User: The target is a putative transcriptional regulator from Bacteroidales, possibly a single domain of it: MVELIEDYFKLGKRTKERFELSNRELSRHLYYCLIYAISSLYSNRKMDTGNLSPAERISQDFGQLVLDNYTKEKNVAFYASKLGITAAYLSTIVKQTTGRTCMEIISNMVIMDAKAQLKSTNLPIYQIADSLNFNNVSFFGKYFKRYVGVSPQEYRNSKSDD

The starting design is a 91-residue minibinder: MLRVPLRFRDKNGVVNFLFLKIREVERGRYVLVLYVFSSKSGSFFNASSLREAERILDEAAKEAKDEEDQRILRILRSIVKFLREEEEEEQ

This is the structural model for those sequences.
């Protein structure tokens, strides 16, 4: 499987090199296909579960659920329910395996998405807040400042990407 | 929207979980979330820019124990580099 992915990558690189004009869309679509292939490899790959502890498996599943749901769901209870365990147990396991609380992991993904939108788009702050399911821009502003140290607008206006 | 849930063992045998999400919000403009944490060290790092994600993927490729994981991580880094260069050309 990895060799097939490498062959697709080489094809994409050759395509980019050979088609100088109007080449960007073809290269982008080939690279999107590669990303889907890599995602399929790791999502559908039968993980050797003998190599993951039960705690590591719960933390992996939690991280995947957060990636899929963080724009809509910020409550630890939602994730615990999806995993079929209590929020207290999930919190203990995630802290033990990652050194971080569930809320830190969720908020980091929310904040990373917000930062990326602030730097990569001209979207109004309220639209970014809506995209991350904040009830209002004022709450989003407080949330962002709590974790980043500056307001969303101040972050957008800064020259630092971090 | 493109999503990649990877995992790899580092050279100390510790499992690392890598979560990457990319979406194009306008032609040639990308929103990226990269979040990596290890199953035992308690450390993690994240990125919200294509350039930082490129660096993190390059470091992950160096730390991966299995050659197949190294190759996949390098390919993913090269794809992120392509997207970053496209974004810079649109500037």
């Amino acid at each position: 499987m990895v060799e097939l992915i490498e062959d697709y990558f080489k094809l994409g690189k050759r395509t980019k090199e050979r088609f100088e004009l109007s080449n960007r869309e073809l290269s982008r679509h080939l690279y999107y296909c590669l990303i889907y292939a890599i995602s399929s490899l790791y999502s559908n790959r039968k993980m050797d579960t003998g190599n993951l502890s039960p705690a590591e498996r719960i933390s992996q599943d939690f991280g995947q659920l957060v990636l899929d749901n963080y724009t809509k769901e910020k409550n630890v209870a939602f994730y615990a329910s999806k995993l079929g365990i209590t929020a207290a147990y999930l919190s203990t396991i995630v802290k033990q395996t990652t050194g971080r609380t569930c809320m830190e992991i969720i908020s980091n993904m929310v904040i990373m998405d917000a930062k990326a939108q602030l730097k990569s788009t001209n979207l109004p702050i309220y639209q970014i807040a809506d995209s991350l399911n904040f009830n209002n821009v004022s709450f989003f502003g407080k949330y962002f400042k709590r974790y980043v140290g500056v307001s969303p607008q101040e972050y957008r206006n800064s020259k630092s990407d971090d | 929207m493109l999503r990649v849930p990877l995992r790899f063992r580092d050279k100390n045998g510790v499992v690392n979980f890598l979560f990457l999400k990319i979406r194009e919000v306008e032609r040639g403009r990308y929103v990226l979330v990269l979040y990596v944490f290890s199953s035992k060290s308690g450390s993690f790092f994240n990125a919200s820019s294509l350039r930082e994600a490129e660096r993190i993927l390059d470091e992950a490729a160096k730390e991966a124990k299995d050659e197949e994981d190294q190759r996949i991580l390098r390919i993913l880094r090269s794809i992120v580099k392509f997207l970053r260069e496209e974004e810079e050309e649109e500037q």

How does it sit?

Model: All structures and effects here are predicted; none comes from a binding measurement. The binder lays its strands across a largely helical target. Its first strand runs past target Ser39 and Tyr42, while the second and third cover target Gln60, Leu67, Met109 and Met112. Its second helix rests against the target's N-terminal region.

User: The first step puts serine in place of binder Pro5 and phenylalanine in place of Tyr30. Does this variant retain less affinity than the start?

Model: No, it is predicted to hold more, and becomes the running best. Pro5 only grazes the target, whereas Ser5, in the first strand, hydrogen-bonds to target Gln64. In the third strand, Tyr30 brushes target Tyr32, while Phe30 makes a backbone hydrogen bond to target Ser120. Either mutation could be responsible.

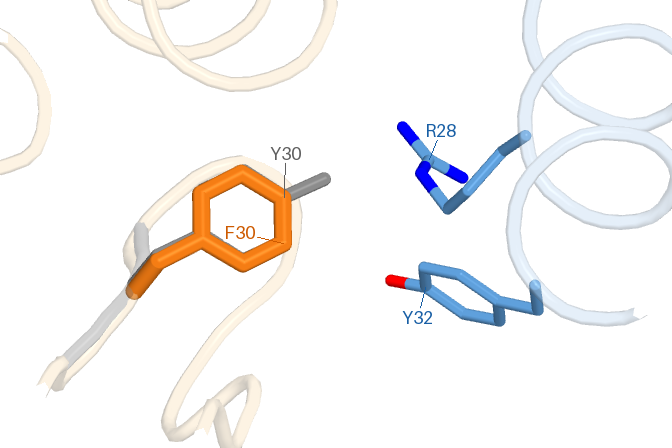
Phenylalanine in place of Tyr30 near target Arg28 and Tyr32, with the old side chain gray, the new one orange and target residues blue. Each close-up shows one of several predicted models, with close polar atoms joined by dashes; the description keeps to bonds found in a majority of the models.

User: Does tyrosine in place of Phe44 do anything to binding?

Model: Not really; it is predicted to be neutral, so Phe44 stays. This fourth-strand ring lies against target Arg100 and Asn108, while tyrosine finds no lasting contact. That packing may contribute little.

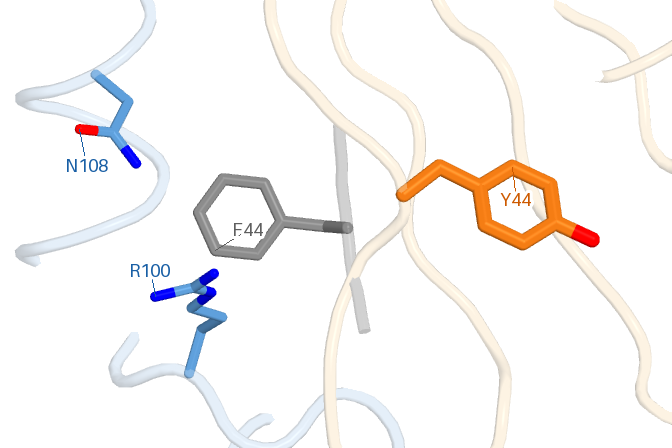
Tyrosine in place of Phe44, with target Arg100 and Asn108.

User: Is complex formation favoured or disfavoured by methionine in place of Tyr35?

Model: Favoured, in the model, and this becomes the running best. In the third strand, Tyr35 contacts target Ile105, Asn108 and Met109, hydrogen-bonding to the asparagine. Methionine gives up that bond and nestles against target Gly63 and Met109. A flexible, nonpolar chain may fit here more easily than a rigid ring.

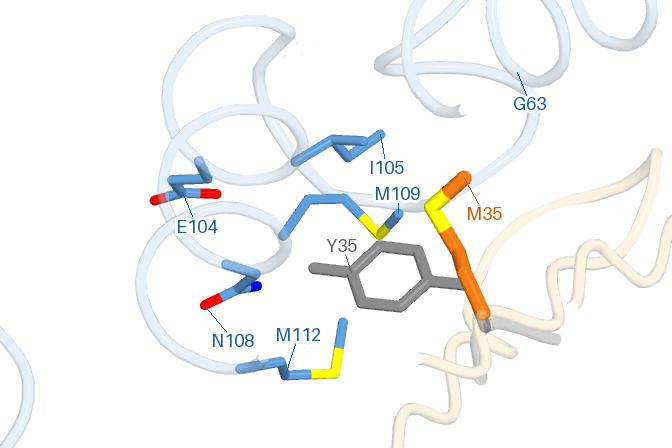
Methionine in place of Tyr35, with target Gly63, Ile105, Asn108 and Met109.

User: Tell me whether glutamate in place of Ser78 gains or loses affinity.

Model: Neither; predicted affinity is unchanged, and Ser78 stays. Both residues touch target Phe9 from the second helix, and the added charge finds no partner.

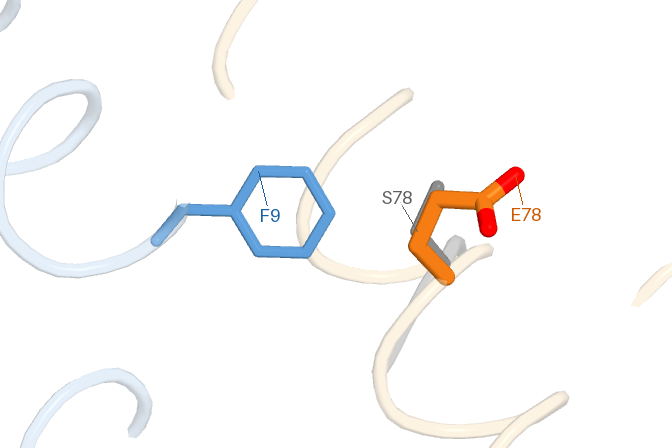
Glutamate in place of Ser78, beside target Phe9.

User: Would isoleucine in place of Val25, with tyrosine in place of Met35, make a stronger or weaker candidate?

Model: Much weaker, by prediction, so both are dropped. Ile25, in the second strand, touches target Thr121 just as valine does. Tyr35 keeps target Met109 but trades Gly63 for Ile105. The earlier step makes the tyrosine a suspect, though isoleucine may share in the loss.

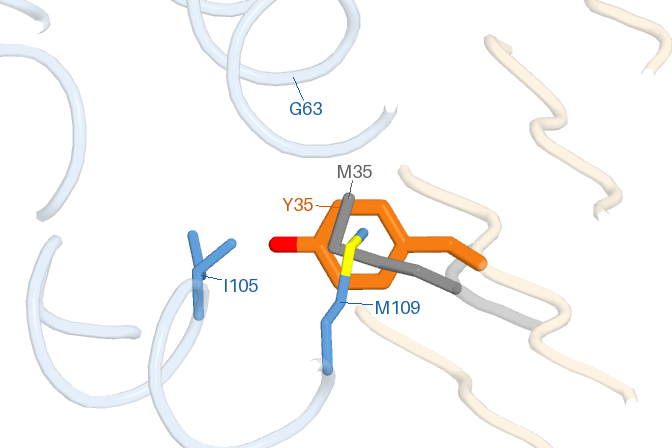
Tyrosine in place of Met35, with target Gly63, Ile105 and Met109.

User: With histidine in place of Phe19, does the binder retain less affinity than the running best?

Model: Yes, it is expected to retain less. Both rings reach from the second strand to target Gly63, Gln64 and Leu67. Histidine is smaller and more polar, so it probably pays more to be buried there. Phe19 stays.

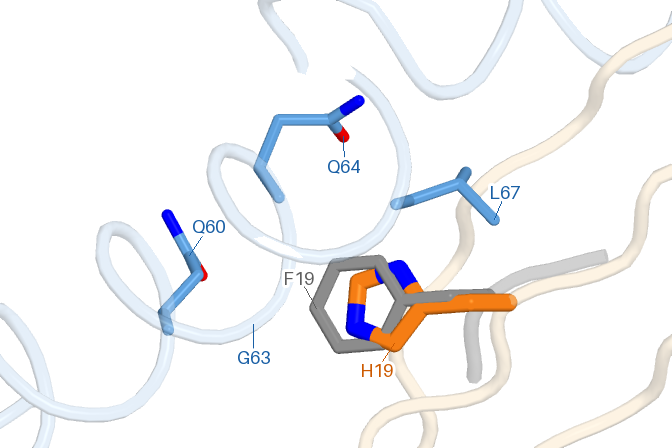
Histidine in place of Phe19, with target Gln60, Gly63, Gln64 and Leu67.

User: Does tyrosine in place of Arg3 affect binding at all?

Model: Yes, it weakens predicted binding, and Arg3 stays. This first-strand arginine forms a salt bridge with target Asp68. Tyrosine leans on target Leu67 instead, which apparently doesn't make up for losing the polar link.

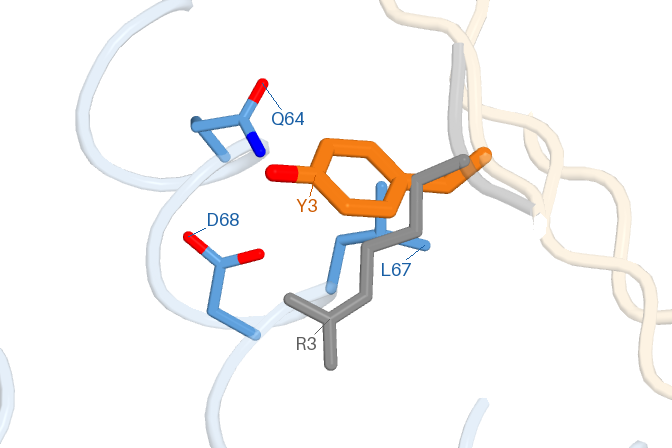
Tyrosine in place of Arg3, with target Gln64, Leu67 and Asp68.

User: Does tyrosine in place of Val33 favour or disfavour the complex?

Model: The model strongly disfavours it, so Val33 stays. From the third strand, valine meets target Met109, Met112 and Asp113. Tyrosine keeps these, reaches target Tyr70 and hydrogen-bonds to Asp113. However, binder Phe30 loses its bond to target Ser120, and binder Val31 leaves target Gln117. The bulky ring may lever its own strand away.

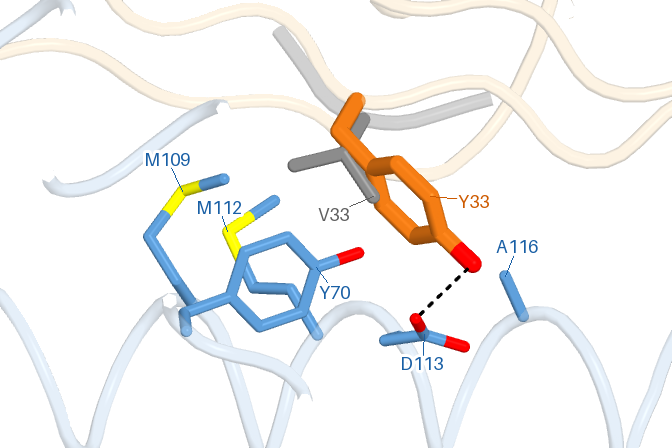
Tyrosine in place of Val33, with target Tyr70, Met109, Met112 and Asp113.

User: Is affinity gained or lost with tryptophan in place of Phe17?

Model: Lost, according to the prediction, so Phe17 stays. In the second strand it touches target Leu52, Glu56 and Gln60; tryptophan misses Leu52. Binder Phe19 and Phe37 also lose contacts, suggesting that the larger ring disturbs its neighbours.

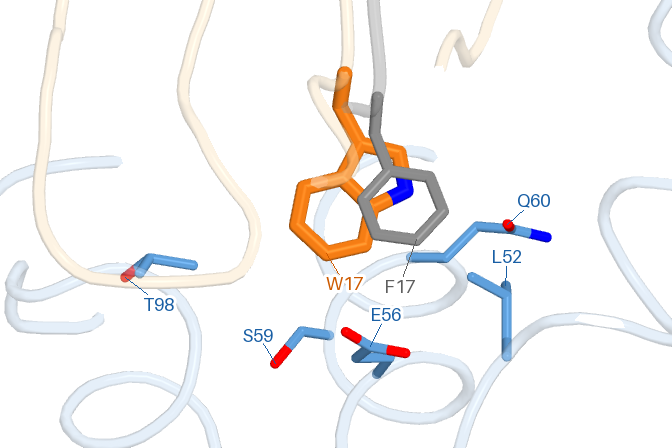
Tryptophan in place of Phe17, with target Leu52, Glu56 and Gln60.

User: Would proline in place of Arg7 give a stronger or weaker candidate?

Model: Stronger, the model suggests, making it the running best. Arg7, in the first strand, has a salt bridge to target Asp48 and hydrogen bonds to that residue's backbone and to target Gln60. Proline simply fits against target Thr49, Leu52 and Gln60. Meanwhile binder Ser5 gains a hydrogen bond to target Gln60, and binder Arg9 a salt bridge to target Glu56. A compact, rigid residue may help the surrounding strand settle.

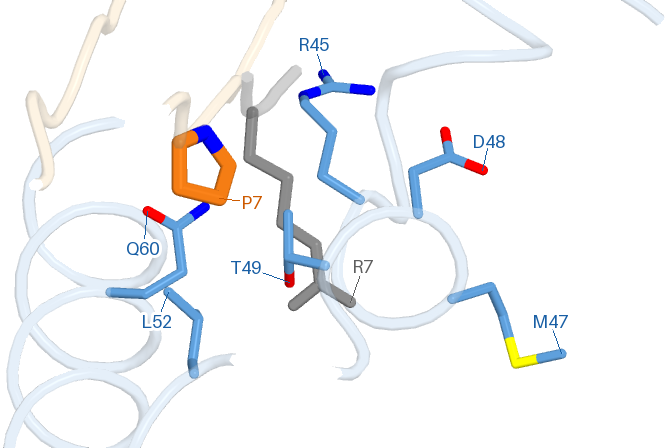
Proline in place of Arg7, with target Asp48, Thr49, Leu52 and Gln60.

User: Does the variant with aspartate in place of Glu85 retain less affinity?

Model: No, its computed affinity is about the same, and Glu85 stays. It only skims target Lys16 from the second helix, so the shorter aspartate, with no stable contact, has little to lose.

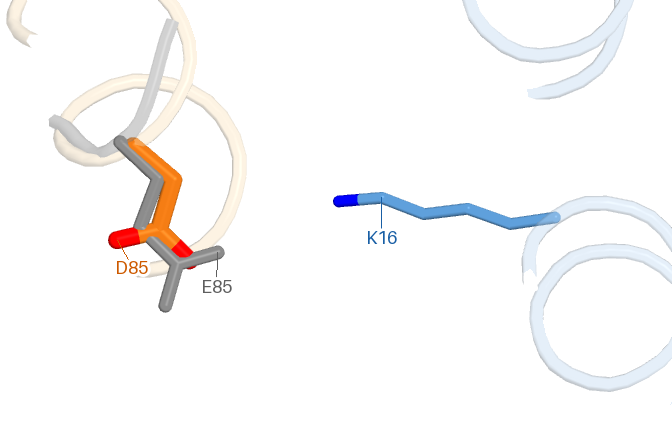
Aspartate in place of Glu85, near target Lys16.

User: Do alanine in place of Leu2 and valine in place of Leu20 do anything to binding?

Model: Yes, together they are predicted to weaken it, and neither is kept. Leu2, in the first strand, lies against target Ile35 and Ser39; alanine touches only target Tyr36, and binder Met1 loses packing too. In the second strand, either residue at position 20 just grazes target Leu67. Lost hydrophobic cover near the binder's N-terminus is a plausible cause, but the mutations aren't separated.

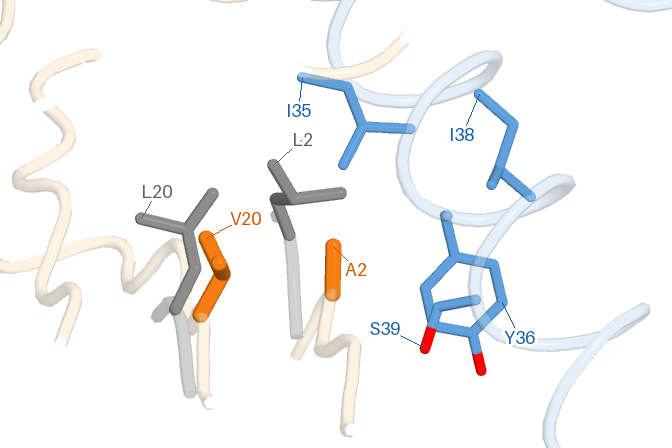
Alanine in place of Leu2 and valine in place of Leu20, with target Ile35, Tyr36, Ile38 and Ser39.

User: Is complex formation favoured or disfavoured by alanine in place of Glu68 plus glycine in place of Glu85?

Model: Neither; modelled formation is essentially unaffected, and the running best stands. Both sit in the second helix. Alanine removes a negative charge near target Asp48 but loses most of the contact with target Val2, effects that may cancel. Gly85 gives up only the faint touch on target Lys16.

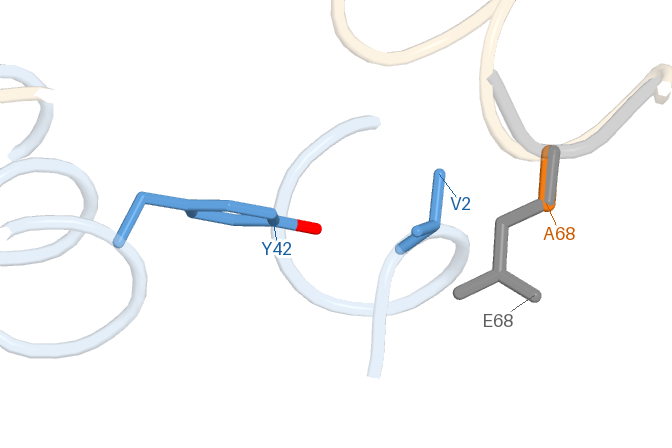
Alanine in place of Glu68, with target Val2 and Tyr42.

User: Tell me whether lysine in place of Arg51 gains or loses affinity.

Model: Neither, as far as the prediction shows, so Arg51 stays. This first-helix position keeps its positive charge, and neither residue holds a contact with the target.

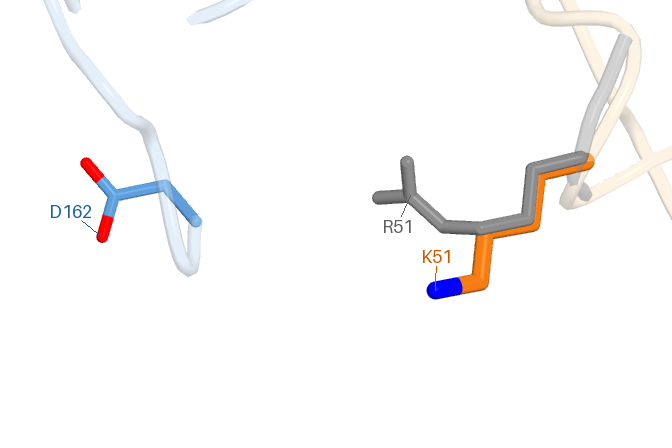
Lysine in place of Arg51, with target Asp162.

User: Would glutamine in place of Arg3 make a stronger or weaker candidate?

Model: Neither; it looks equivalent in the model, and Arg3 stays. Glutamine keeps the backbone hydrogen bond to target Ser39, touches target Leu67 and replaces the salt bridge to target Asp68 with a hydrogen bond. A polar link to Asp68 seems sufficient, even without a charge.

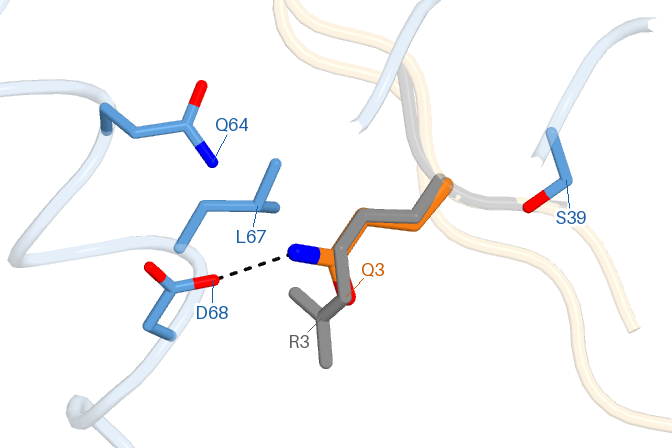
Glutamine in place of Arg3, with target Ser39, Leu67 and Asp68.

User: Does the binder retain less affinity with phenylalanine in place of Arg9?

Model: Yes, it is predicted to retain less, so Arg9 stays. From the first strand, arginine hydrogen-bonds to the backbone of target Asn51 and pairs with target Glu56. Phenylalanine rests on target Asn51 and Leu52 but can make neither polar link, and binder Ser5 loses its backbone bond to target Tyr42. The strand's anchoring probably suffers.

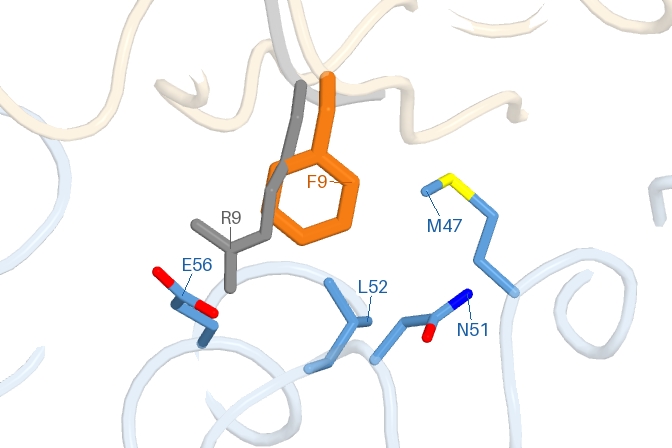
Phenylalanine in place of Arg9, with target Asn51, Leu52 and Glu56.

User: Now that the running best carries Pro7, does tyrosine in place of Arg3 do anything to binding?

Model: Yes, it again weakens computed binding and is dropped. Tyrosine keeps the backbone bond to target Ser39 and touches target Leu67, but leaves target Asp68, while binder Met1 loses its packing. Since glutamine is tolerated, the missing polar link or the ring's bulk is a likelier cause than lost charge.

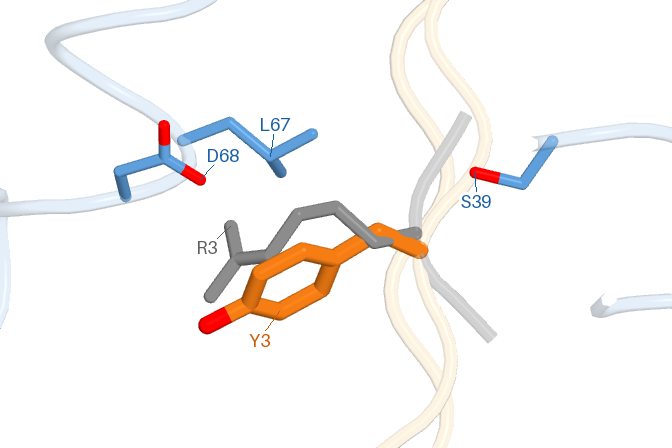
Tyrosine in place of Arg3, with target Ser39, Leu67 and Asp68.

User: Is the complex favoured or disfavoured by proline in place of Ser5?

Model: Strongly disfavoured in the prediction, so Ser5 stays. Serine makes a backbone-to-backbone hydrogen bond with target Tyr42 and also bonds to target Gln60 and Gln64. Proline, lacking both an amide hydrogen and a hydroxyl, only brushes Tyr42, and the binder shifts on the target. This isolates serine's value here, probably as an anchor for the first strand.

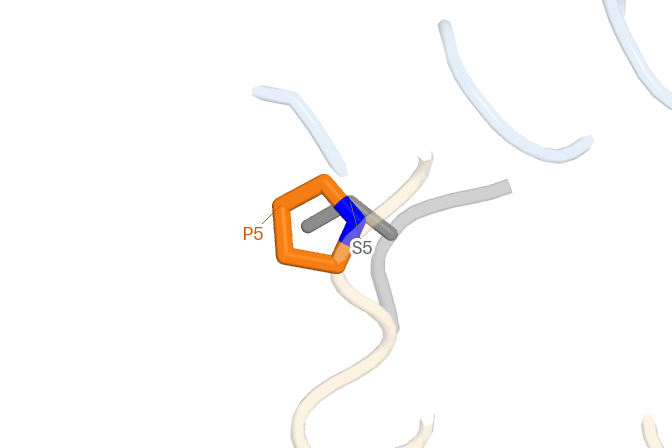
Proline in place of Ser5, with the old binder laid onto the new pose and no target residue close enough to draw.

User: Which design is best overall?

Model: The one carrying serine in place of Pro5, proline in place of Arg7, phenylalanine in place of Tyr30 and methionine in place of Tyr35. It is predicted to bind far better than the start, with a confidently modelled interface.

Its sequence is: MLRVSLPFRDKNGVVNFLFLKIREVERGRFVLVLMVFSSKSGSFFNASSLREAERILDEAAKEAKDEEDQRILRILRSIVKFLREEEEEEQ

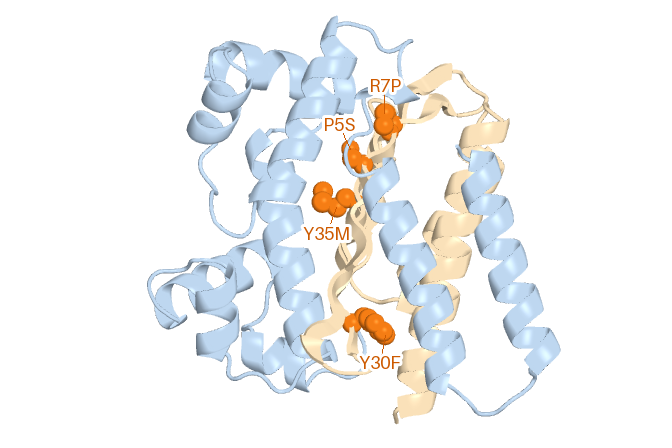
The whole final complex, with the target pale blue, the binder pale orange and side chains that differ from the start as orange spheres.

User: What does this target want from a binder?

Model: The predictions favor a first strand held by well-placed polar links: binder Ser5 to target Tyr42, Gln60 and Gln64, Arg9 to target Asn51 and Glu56, and arginine or glutamine at position 3 to target Asp68. Compact Pro7 suits target Thr49 and Leu52, and Leu2 may help by covering target Ile35.

On the neighbouring strands, they favor nonpolar side chains of fitting size: Phe17 over target Glu56 and Gln60, Phe19 over target Gly63 and Leu67, and small Val33 and flexible Met35 against target Met109. Phe30 is carried along, but its own contribution is unknown. Binder positions 44, 51, 68, 78 and 85 tolerate the mutations tried.

The predictions argue against proline at binder position 5, tyrosine at 3 or 35, phenylalanine at 9, histidine at 19, and extra bulk at 17 or especially 33.